User: The target is the putative catalytic core domain-containing protein of the NTP pyrophosphohydrolase MazG type, from Clostridia: MDKKSQEFKNLIYDLANGSLDLAHFPVAESKYVENEYEEGKLCSNLYSEMRDAYDRICTRLGKSDQEDRDVEIIINNLLDIGKYLSMKMYDYGYLFSTNKI

The starting binder is a nanobody: QVQLVETGGGLVQAGGSLRLSCVASGGTSRINAMGWFRQAPGKERDFVAGIIWSSGLTYYQDSVKGRFTISRDNAKNTVYLQMNSLKPEDTAVYYCKAGLKDRFVPVILEEVWGRGTLVTVSS

Folding the sequences together gives this model.
Amino acid sequence: MDKKSQEFKNLIYDLANGSLDLAHFPVAESKYVENEYEEGKLCSNLYSEMRDAYDRICTRLGKSDQEDRDVEIIINNLLDIGKYLSMKMYDYGYLFSTNKI
Amino acid sequence: QVQLVETGGGLVQAGGSLRLSCVASGGTSRINAMGWFRQAPGKERDFVAGIIWSSGLTYYQDSVKGRFTISRDNAKNTVYLQMNSLKPEDTAVYYCKAGLKDRFVPVILEEVWGRGTLVTVSS
């Protein structure tokens, strides 16, 4: 697979985010890319704190359904920014490691 | 709670075709991946084909590449397995599986299996 392709970057991103079910998809790259949402890892801990904080905010705001549109926007936009920057960092890593310029 | 129902199994002659369907219901927004496994008598359940819901990327066991095609219909929460050029060794109970993600991040937190549908390929 072309390591510059969007398909390859999506695969690496999905592996790192624990999105691939390795029992369903025996993917060779899983030998090199760790699931960063495994119990005890930083991303897992930060996500749990985010979920707890969101619940507390909704409670303080009196949200009986435990949802708030503005908090949803904050969370989802930050996740989208992180994904975008992750893909850009991959491209920069590839560019500088090959030194073809 | 996500539930999966497979249909389309049956008896077919070698060289023939079948199309399996798996309809997902209940909490389907949590689905991040779906796929097919099969279990022949006395054997372990083996991966056949899978699809990542968000990207549409597909994966196949080597023995079915070029013969089987997995596809999806997002509006119906359905995944299909088109099986062509069937061989007697394809005889198995075929199971649908779904990987369920978290609300915000696409981490798979749990997996759900269907009940299975029998495919018999006669020589």

Where does it sit?

Advisor: The nanobody's CDR3 reaches a helical surface around target Y47, Y54 and I75. All three CDRs and part of the framework meet a target loop that includes S19, D21, H24 and F25. Numbering is sequential along each chain, with no antibody scheme. All structures and outcomes here are computed predictions, untested by experiment.

User: What does K to S at position 97 do?

Advisor: K97, in CDR3, forms a salt bridge with target D21 and a hydrogen bond to H24. The variant is less likely to bind, by the model. It has no reliable pose, probably because serine lacks the charge and reach for those contacts.

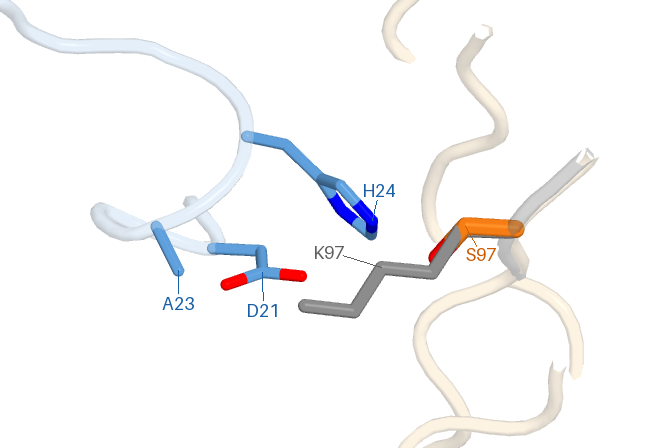
K to S at position 97, overlaid on the earlier pose, with the old side chain gray, the new one orange and target D21, A23 and H24 blue. These views use one predicted model apiece and draw its polar contacts as dashes; the text counts only contacts that most of the models share.

User: What about V to A at position 105, I to L at 108 and E to D at 111?

Advisor: In CDR3, V105 rests against target Y37, Y47 and L79, I108 meets G18 and S19, and E111 lies near the similarly charged D21. The model finds binding about as likely as before, so the start remains the working design. A105 loses target L79, L108 adds L20 and D21, and D111 makes no lasting contact. Gains and losses may cancel.

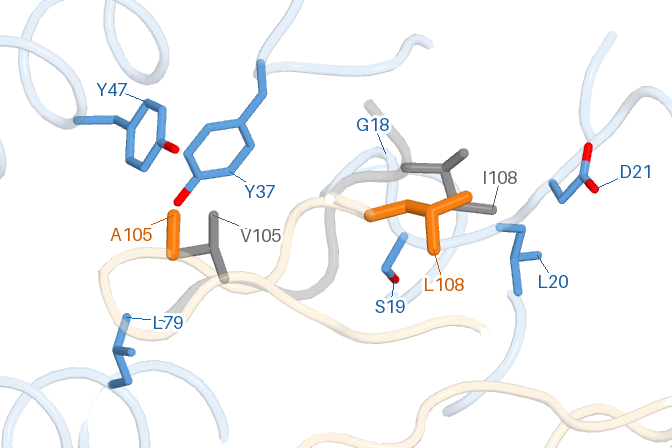
I to L at position 108 and V to A at 105, with target S19, D21, Y37 and Y47.

User: And F to Y at position 104?

Advisor: This CDR3 ring nestles among target M50, R51, Y54, E72 and I75. With tyrosine, binding is less likely by the model. No dependable pose emerges, but the added hydroxyl may be hard to bury there.

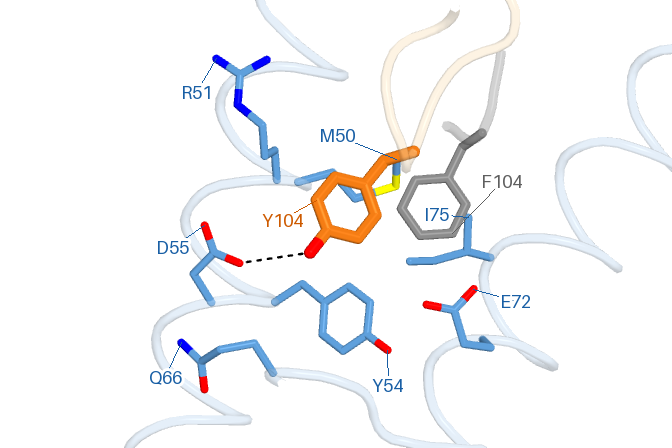
F to Y at position 104, among target M50, Y54, E72 and I75.

User: Suppose K to S at position 97 comes with D to L at 102?

Advisor: K97 pairs with target D21, while D102 pairs with R51 and hydrogen-bonds to Y47. The model rates this variant less likely to bind and cannot place it confidently. Removing both charged partners is a plausible cause.

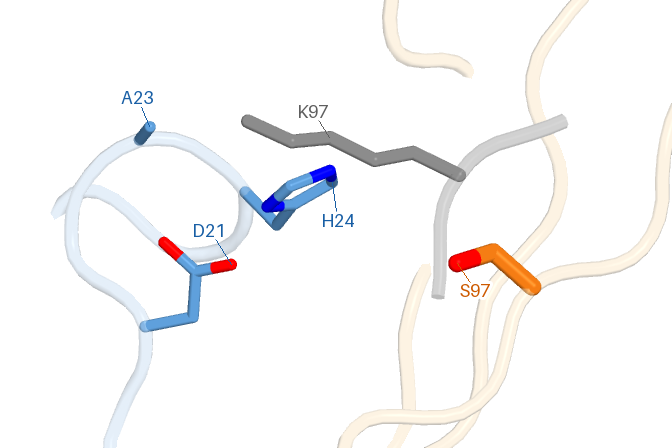
K to S at position 97, beside target D21 and H24.

User: How do I to L at position 51 and V to A at 105 fare?

Advisor: I51, in CDR2, only grazes target F25, and V105 contacts Y37, Y47 and L79. Predicted binding becomes less likely. The pose is uncertain, so contacts offer no explanation.

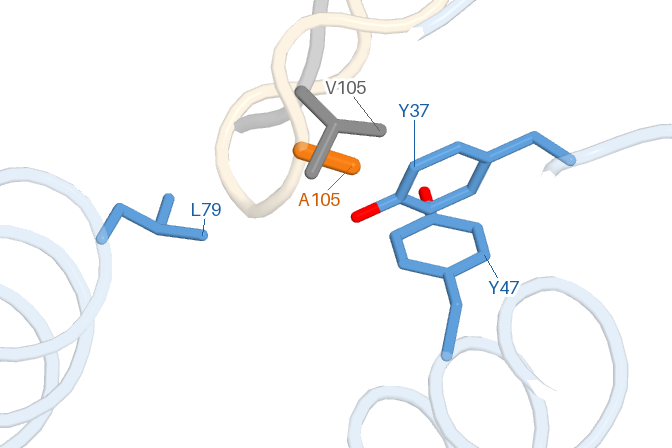
V to A at position 105, with target Y37, Y47 and L79.

User: And S to A at position 55 with V to A at 105?

Advisor: S55, in CDR2, just brushes target N10, while V105 touches Y37, Y47 and L79. This pair is more likely to bind, by the model, and becomes the working design. A55 lies against target L11, and A105 keeps Y37 and Y47. A methyl group against leucine may supply the gain, though neither mutation is isolated.

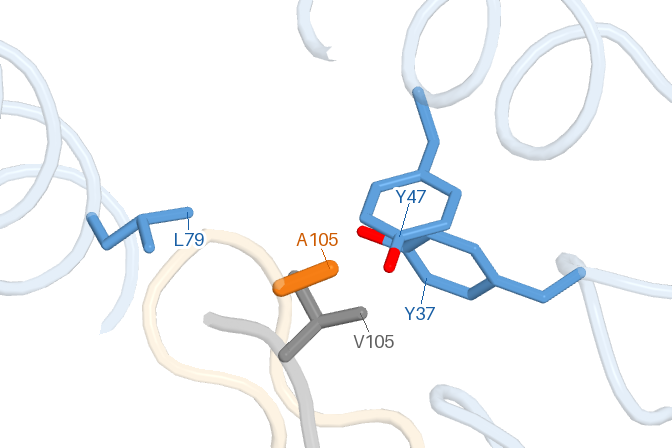
V to A at position 105, facing target Y37, Y47 and L79.

User: What happens with G to N at position 50 and F to G at 104?

Advisor: G50, in CDR2, scarcely reaches target F25, and F104 now contacts Y54, E72 and I75. By the model, the variant is far less likely to bind, with no trustworthy pose. Deleting the ring probably empties a hydrophobic pocket, and asparagine may add crowding.

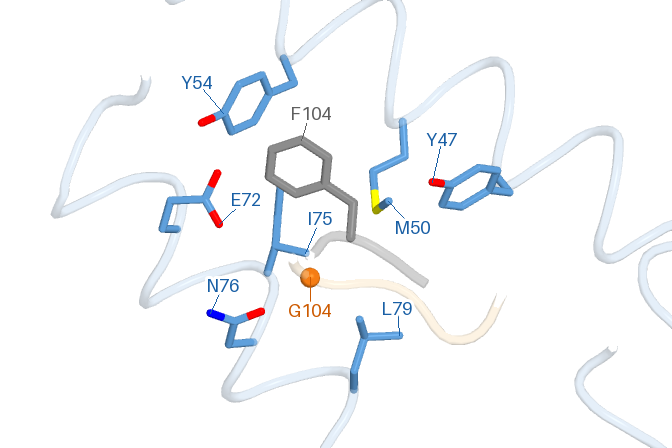
F to G at position 104, with target Y54, E72 and I75.

User: What about S to H at position 54 and F to V at 104?

Advisor: S54, in CDR2, hydrogen-bonds to target D14 and, through the backbone, N10. F104 sits against Y54, E72 and I75. Binding is less likely in the model. H54 only skims target E7 and N10, while V104 touches R51, Y54 and I75. Binder A55, D102 and A105 also lose contacts. Both the missing hydrogen bonds and a less filled pocket could contribute.

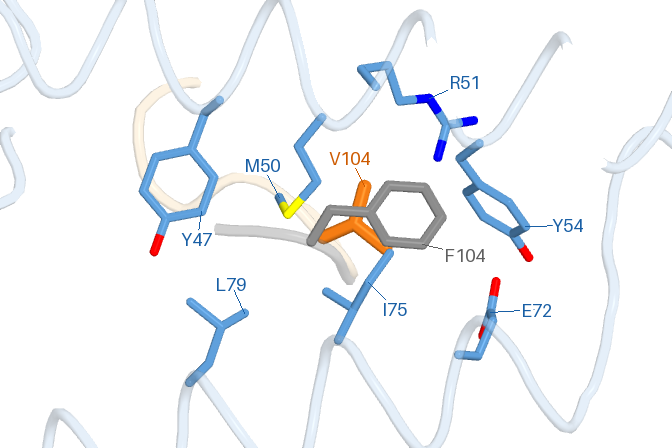
F to V at position 104, with target R51, Y54 and I75.

User: And N to S at position 32 with I to L at 108?

Advisor: N32, in CDR1, hydrogen-bonds to target S19, and I108 leans on S19 and L20. The model makes this variant far more likely to bind, and both mutations join the working design. S32 keeps the bond to the S19 backbone. L108 contacts target S19 and D21 and restores a backbone hydrogen bond with G18, while binder K101 also reaches S19. Together they may seat the target loop more snugly.

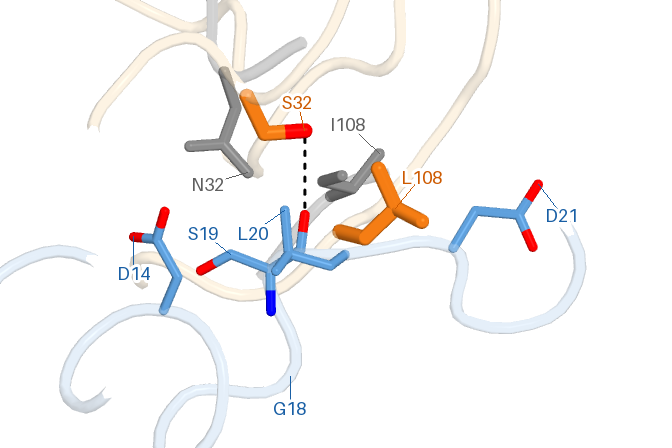
I to L at position 108 and N to S at 32, with target G18, S19 and D21.

User: What do K to Y at position 101 and R to T at 103 do?

Advisor: In CDR3, K101 touches target S19, and R103 forms salt bridges with E67 and E72. The result is less likely to bind, by the model. Y101 adds a hydrogen bond to target D14, but T103 merely grazes I75, N76 and L79. The lost charge pairing probably outweighs the new bond.

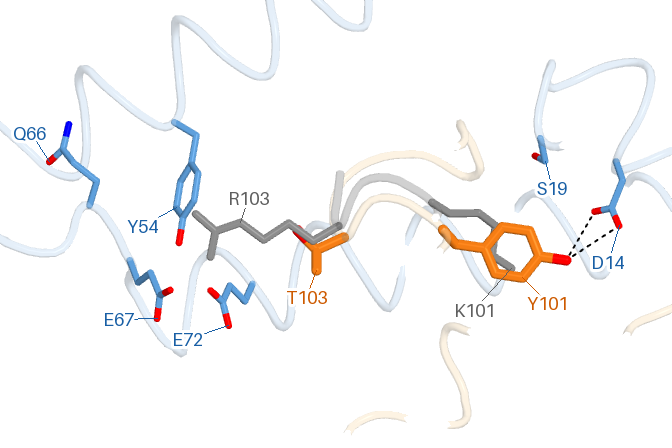
R to T at position 103 and K to Y at 101, with target D14, S19, E67 and E72.

User: How about A to N at position 55 and P to T at 106?

Advisor: A55 contacts target L11. P106, in CDR3, lies against Y13, N17 and Y37, with a backbone hydrogen bond to S19. Binding is predicted to be far less likely. N55 shifts to target E7 and T106 to L79, while binder R103 approaches the similarly charged target R51. Polar groups may suit these partly hydrophobic spots poorly, but their separate effects are unknown.

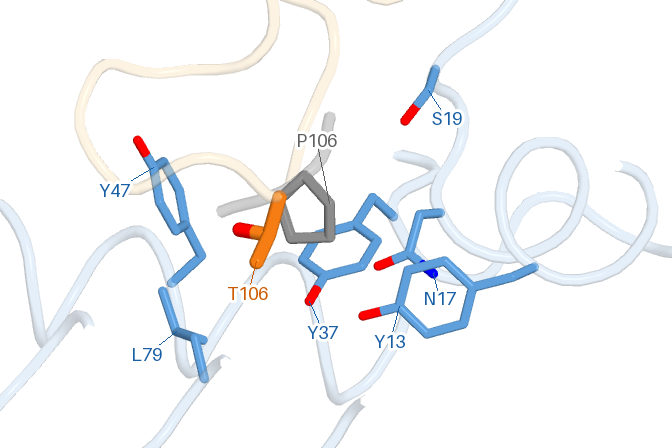
P to T at position 106, with target Y13, N17, Y37 and L79.

User: And A to M at position 55 alone?

Advisor: Again, the alanine rests on target L11. Methionine leaves the design far less likely to bind, by the model. It reaches target M1, E7 and L11, but binder S54 loses its backbone bond to N10, and binder L57 loses M1 and L11. The longer side chain seems to displace its neighbours.

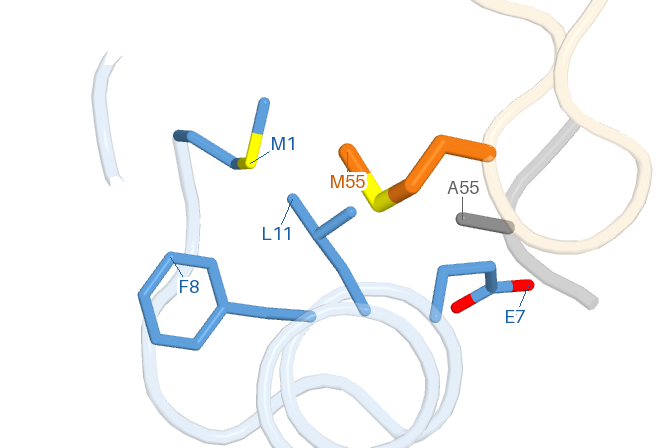
A to M at position 55, with target M1, E7 and L11.

User: What does Y to Q at position 59 do?

Advisor: Y59, in CDR2, lies against target F25 and P26. The model judges the variant far less likely to bind. Q59 still touches F25 and hydrogen-bonds to the P26 backbone, while binder A55 loses target L11. A flexible amide apparently cannot replace the broad aromatic surface.

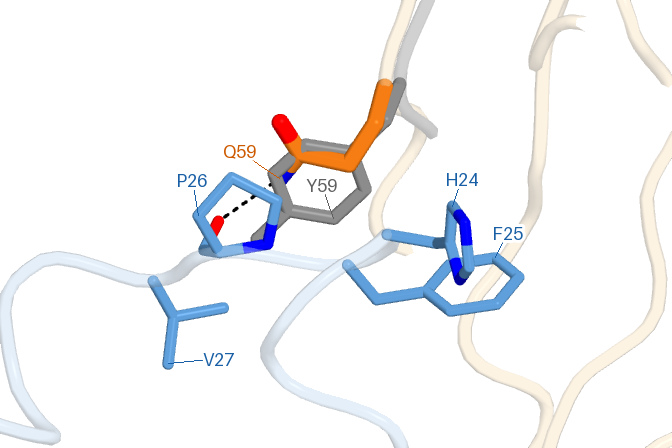
Y to Q at position 59, with target F25 and P26.

User: What about G to W at position 50 and K to H at 97?

Advisor: G50 is at the edge of target F25, and K97 pairs with D21. Modelled binding is far less likely. W50 presses on F25, H97 holds no stable contact, and binder F47 and Y59 lose target H24 and F25, respectively. Crowding and the missing salt bridge may both matter.

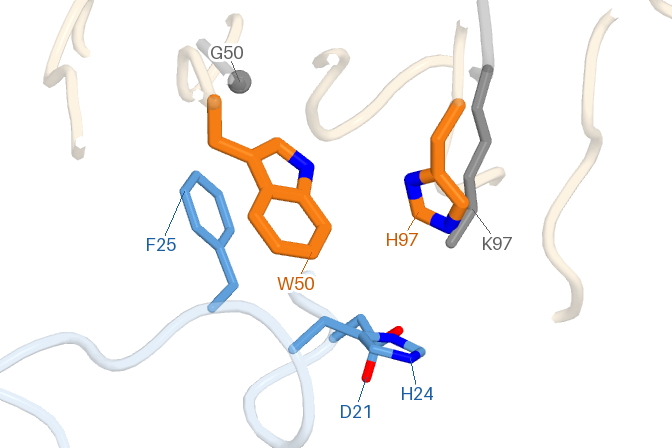
G to W at position 50 and K to H at 97, with target D21, H24 and F25.

User: And S to V at position 54, R to W at 103 and F to T at 104?

Advisor: S54 bonds to target N10 and D14, R103 pairs with E67 and E72, and F104 sits among Y47, M50, R51, Y54 and I75. This combination is far less likely to bind, by the model, and its placement is unresolved. It probably sacrifices hydrogen bonding, charge pairing and aromatic packing at once.

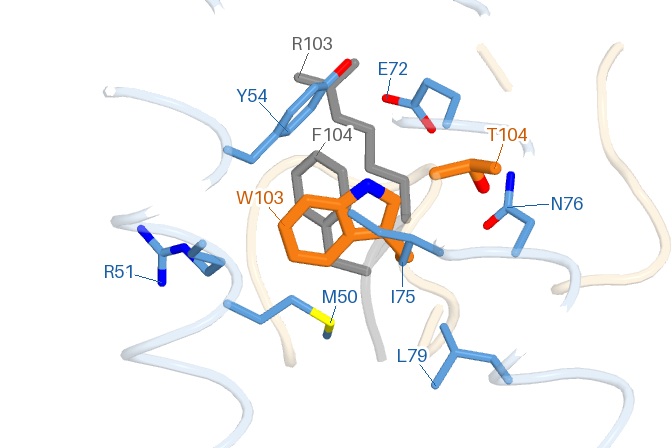
R to W at position 103 and F to T at 104, with target Y54, E72 and I75.

User: What happens with G to W at position 99?

Advisor: G99, in CDR3, has no consistent target contact. With tryptophan, the model finds binding more likely, and the working design takes it on. W99 hydrogen-bonds to target D21 and lies against D21, H24 and F25. It appears to fill unused space, enough to offset the loss of binder K97's salt bridge.

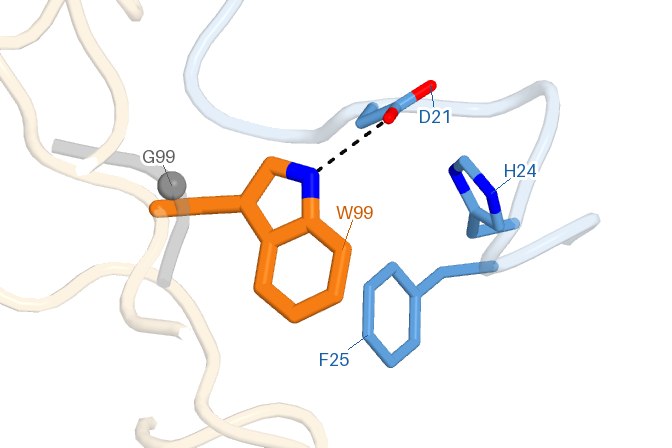
G to W at position 99, with target D21, H24 and F25.

User: How about A to S at position 55, W to P at 99 and L to P at 108?

Advisor: A55 touches target E7 and L11, W99 covers D21, H24 and F25, and L108 meets S19 and D21 while bonding to the G18 backbone. The variant is far less likely to bind, by the model, and finds no convincing pose. Proline lacks a backbone NH and may distort CDR3, besides removing the larger side chains.

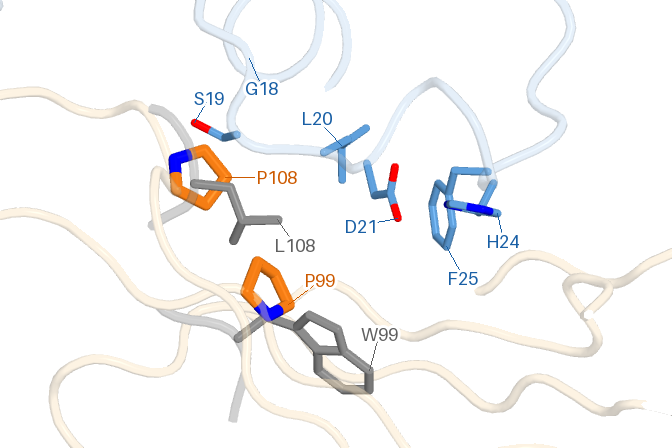
L to P at position 108 and W to P at 99, with target G18, D21, H24 and F25.

User: And P to I at position 106, L to V at 109 and E to D at 111?

Advisor: P106 contacts target N17 and Y37 and bonds through the backbone to S19. L109 has no regular partner, and E111 is near target D21. By the model, binding is more likely, so all three enter the working design. I106 keeps proline's contacts and adds target Y47 and L79. Binder F104 also gains those two while losing R51, and A105 leaves Y37 and Y47. Neither V109 nor D111 steadily touches the target. Fuller hydrophobic packing and less repulsion may both help.

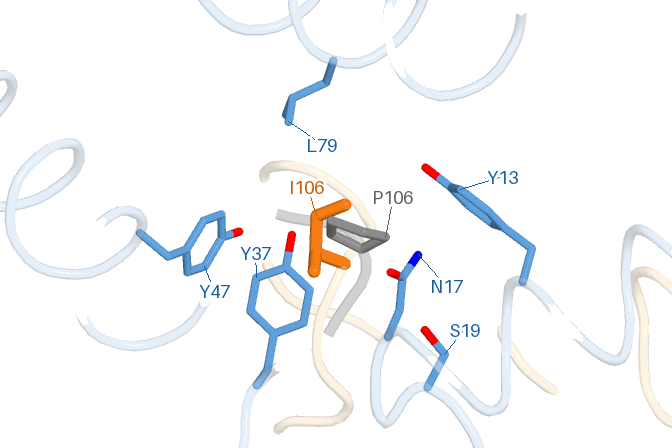
P to I at position 106, with target N17, Y37, Y47 and L79.

User: Which design is best overall?

Advisor: The latest working design, which has a confident predicted interface and, by the model, is far more likely to bind than the start: QVQLVETGGGLVQAGGSLRLSCVASGGTSRISAMGWFRQAPGKERDFVAGIIWSAGLTYYQDSVKGRFTISRDNAKNTVYLQMNSLKPEDTAVYYCKAWLKDRFAIVLVEDVWGRGTLVTVSS

It carries S32, A55, W99, A105, I106, L108, V109 and D111.

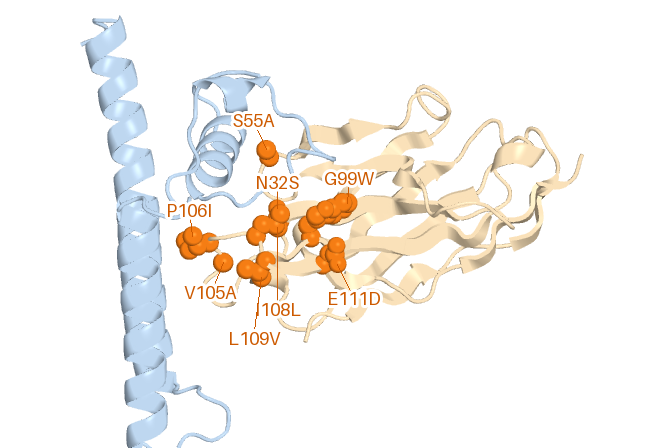
The final complex, with the target pale blue, the binder pale orange and side chains that differ from the start as orange spheres.

User: What does this target want from a binder?

Advisor: On the helical surface, the predictions favor phenylalanine at binder position 104 and a nonpolar residue such as isoleucine at 106, against target Y47 and L79. Beside them, binder R103 supplies positive charge for target E67 and E72, and D102 bonds to Y47.

Along the target loop, they favor aromatic binder residues W99 and Y59 around F25, and the combination of S32 and L108 around S19, with backbone hydrogen bonds intact. In CDR2, small side chains fit: S54 for target N10 and D14, and A55 for L11.

They argue against bulk at binder positions 50 and 55, prolines at 99 and 108, replacing F104 or R103, and removing K97 while nothing else engages target D21. Several of these preferences rest on combined mutations, so the individual contributions remain uncertain.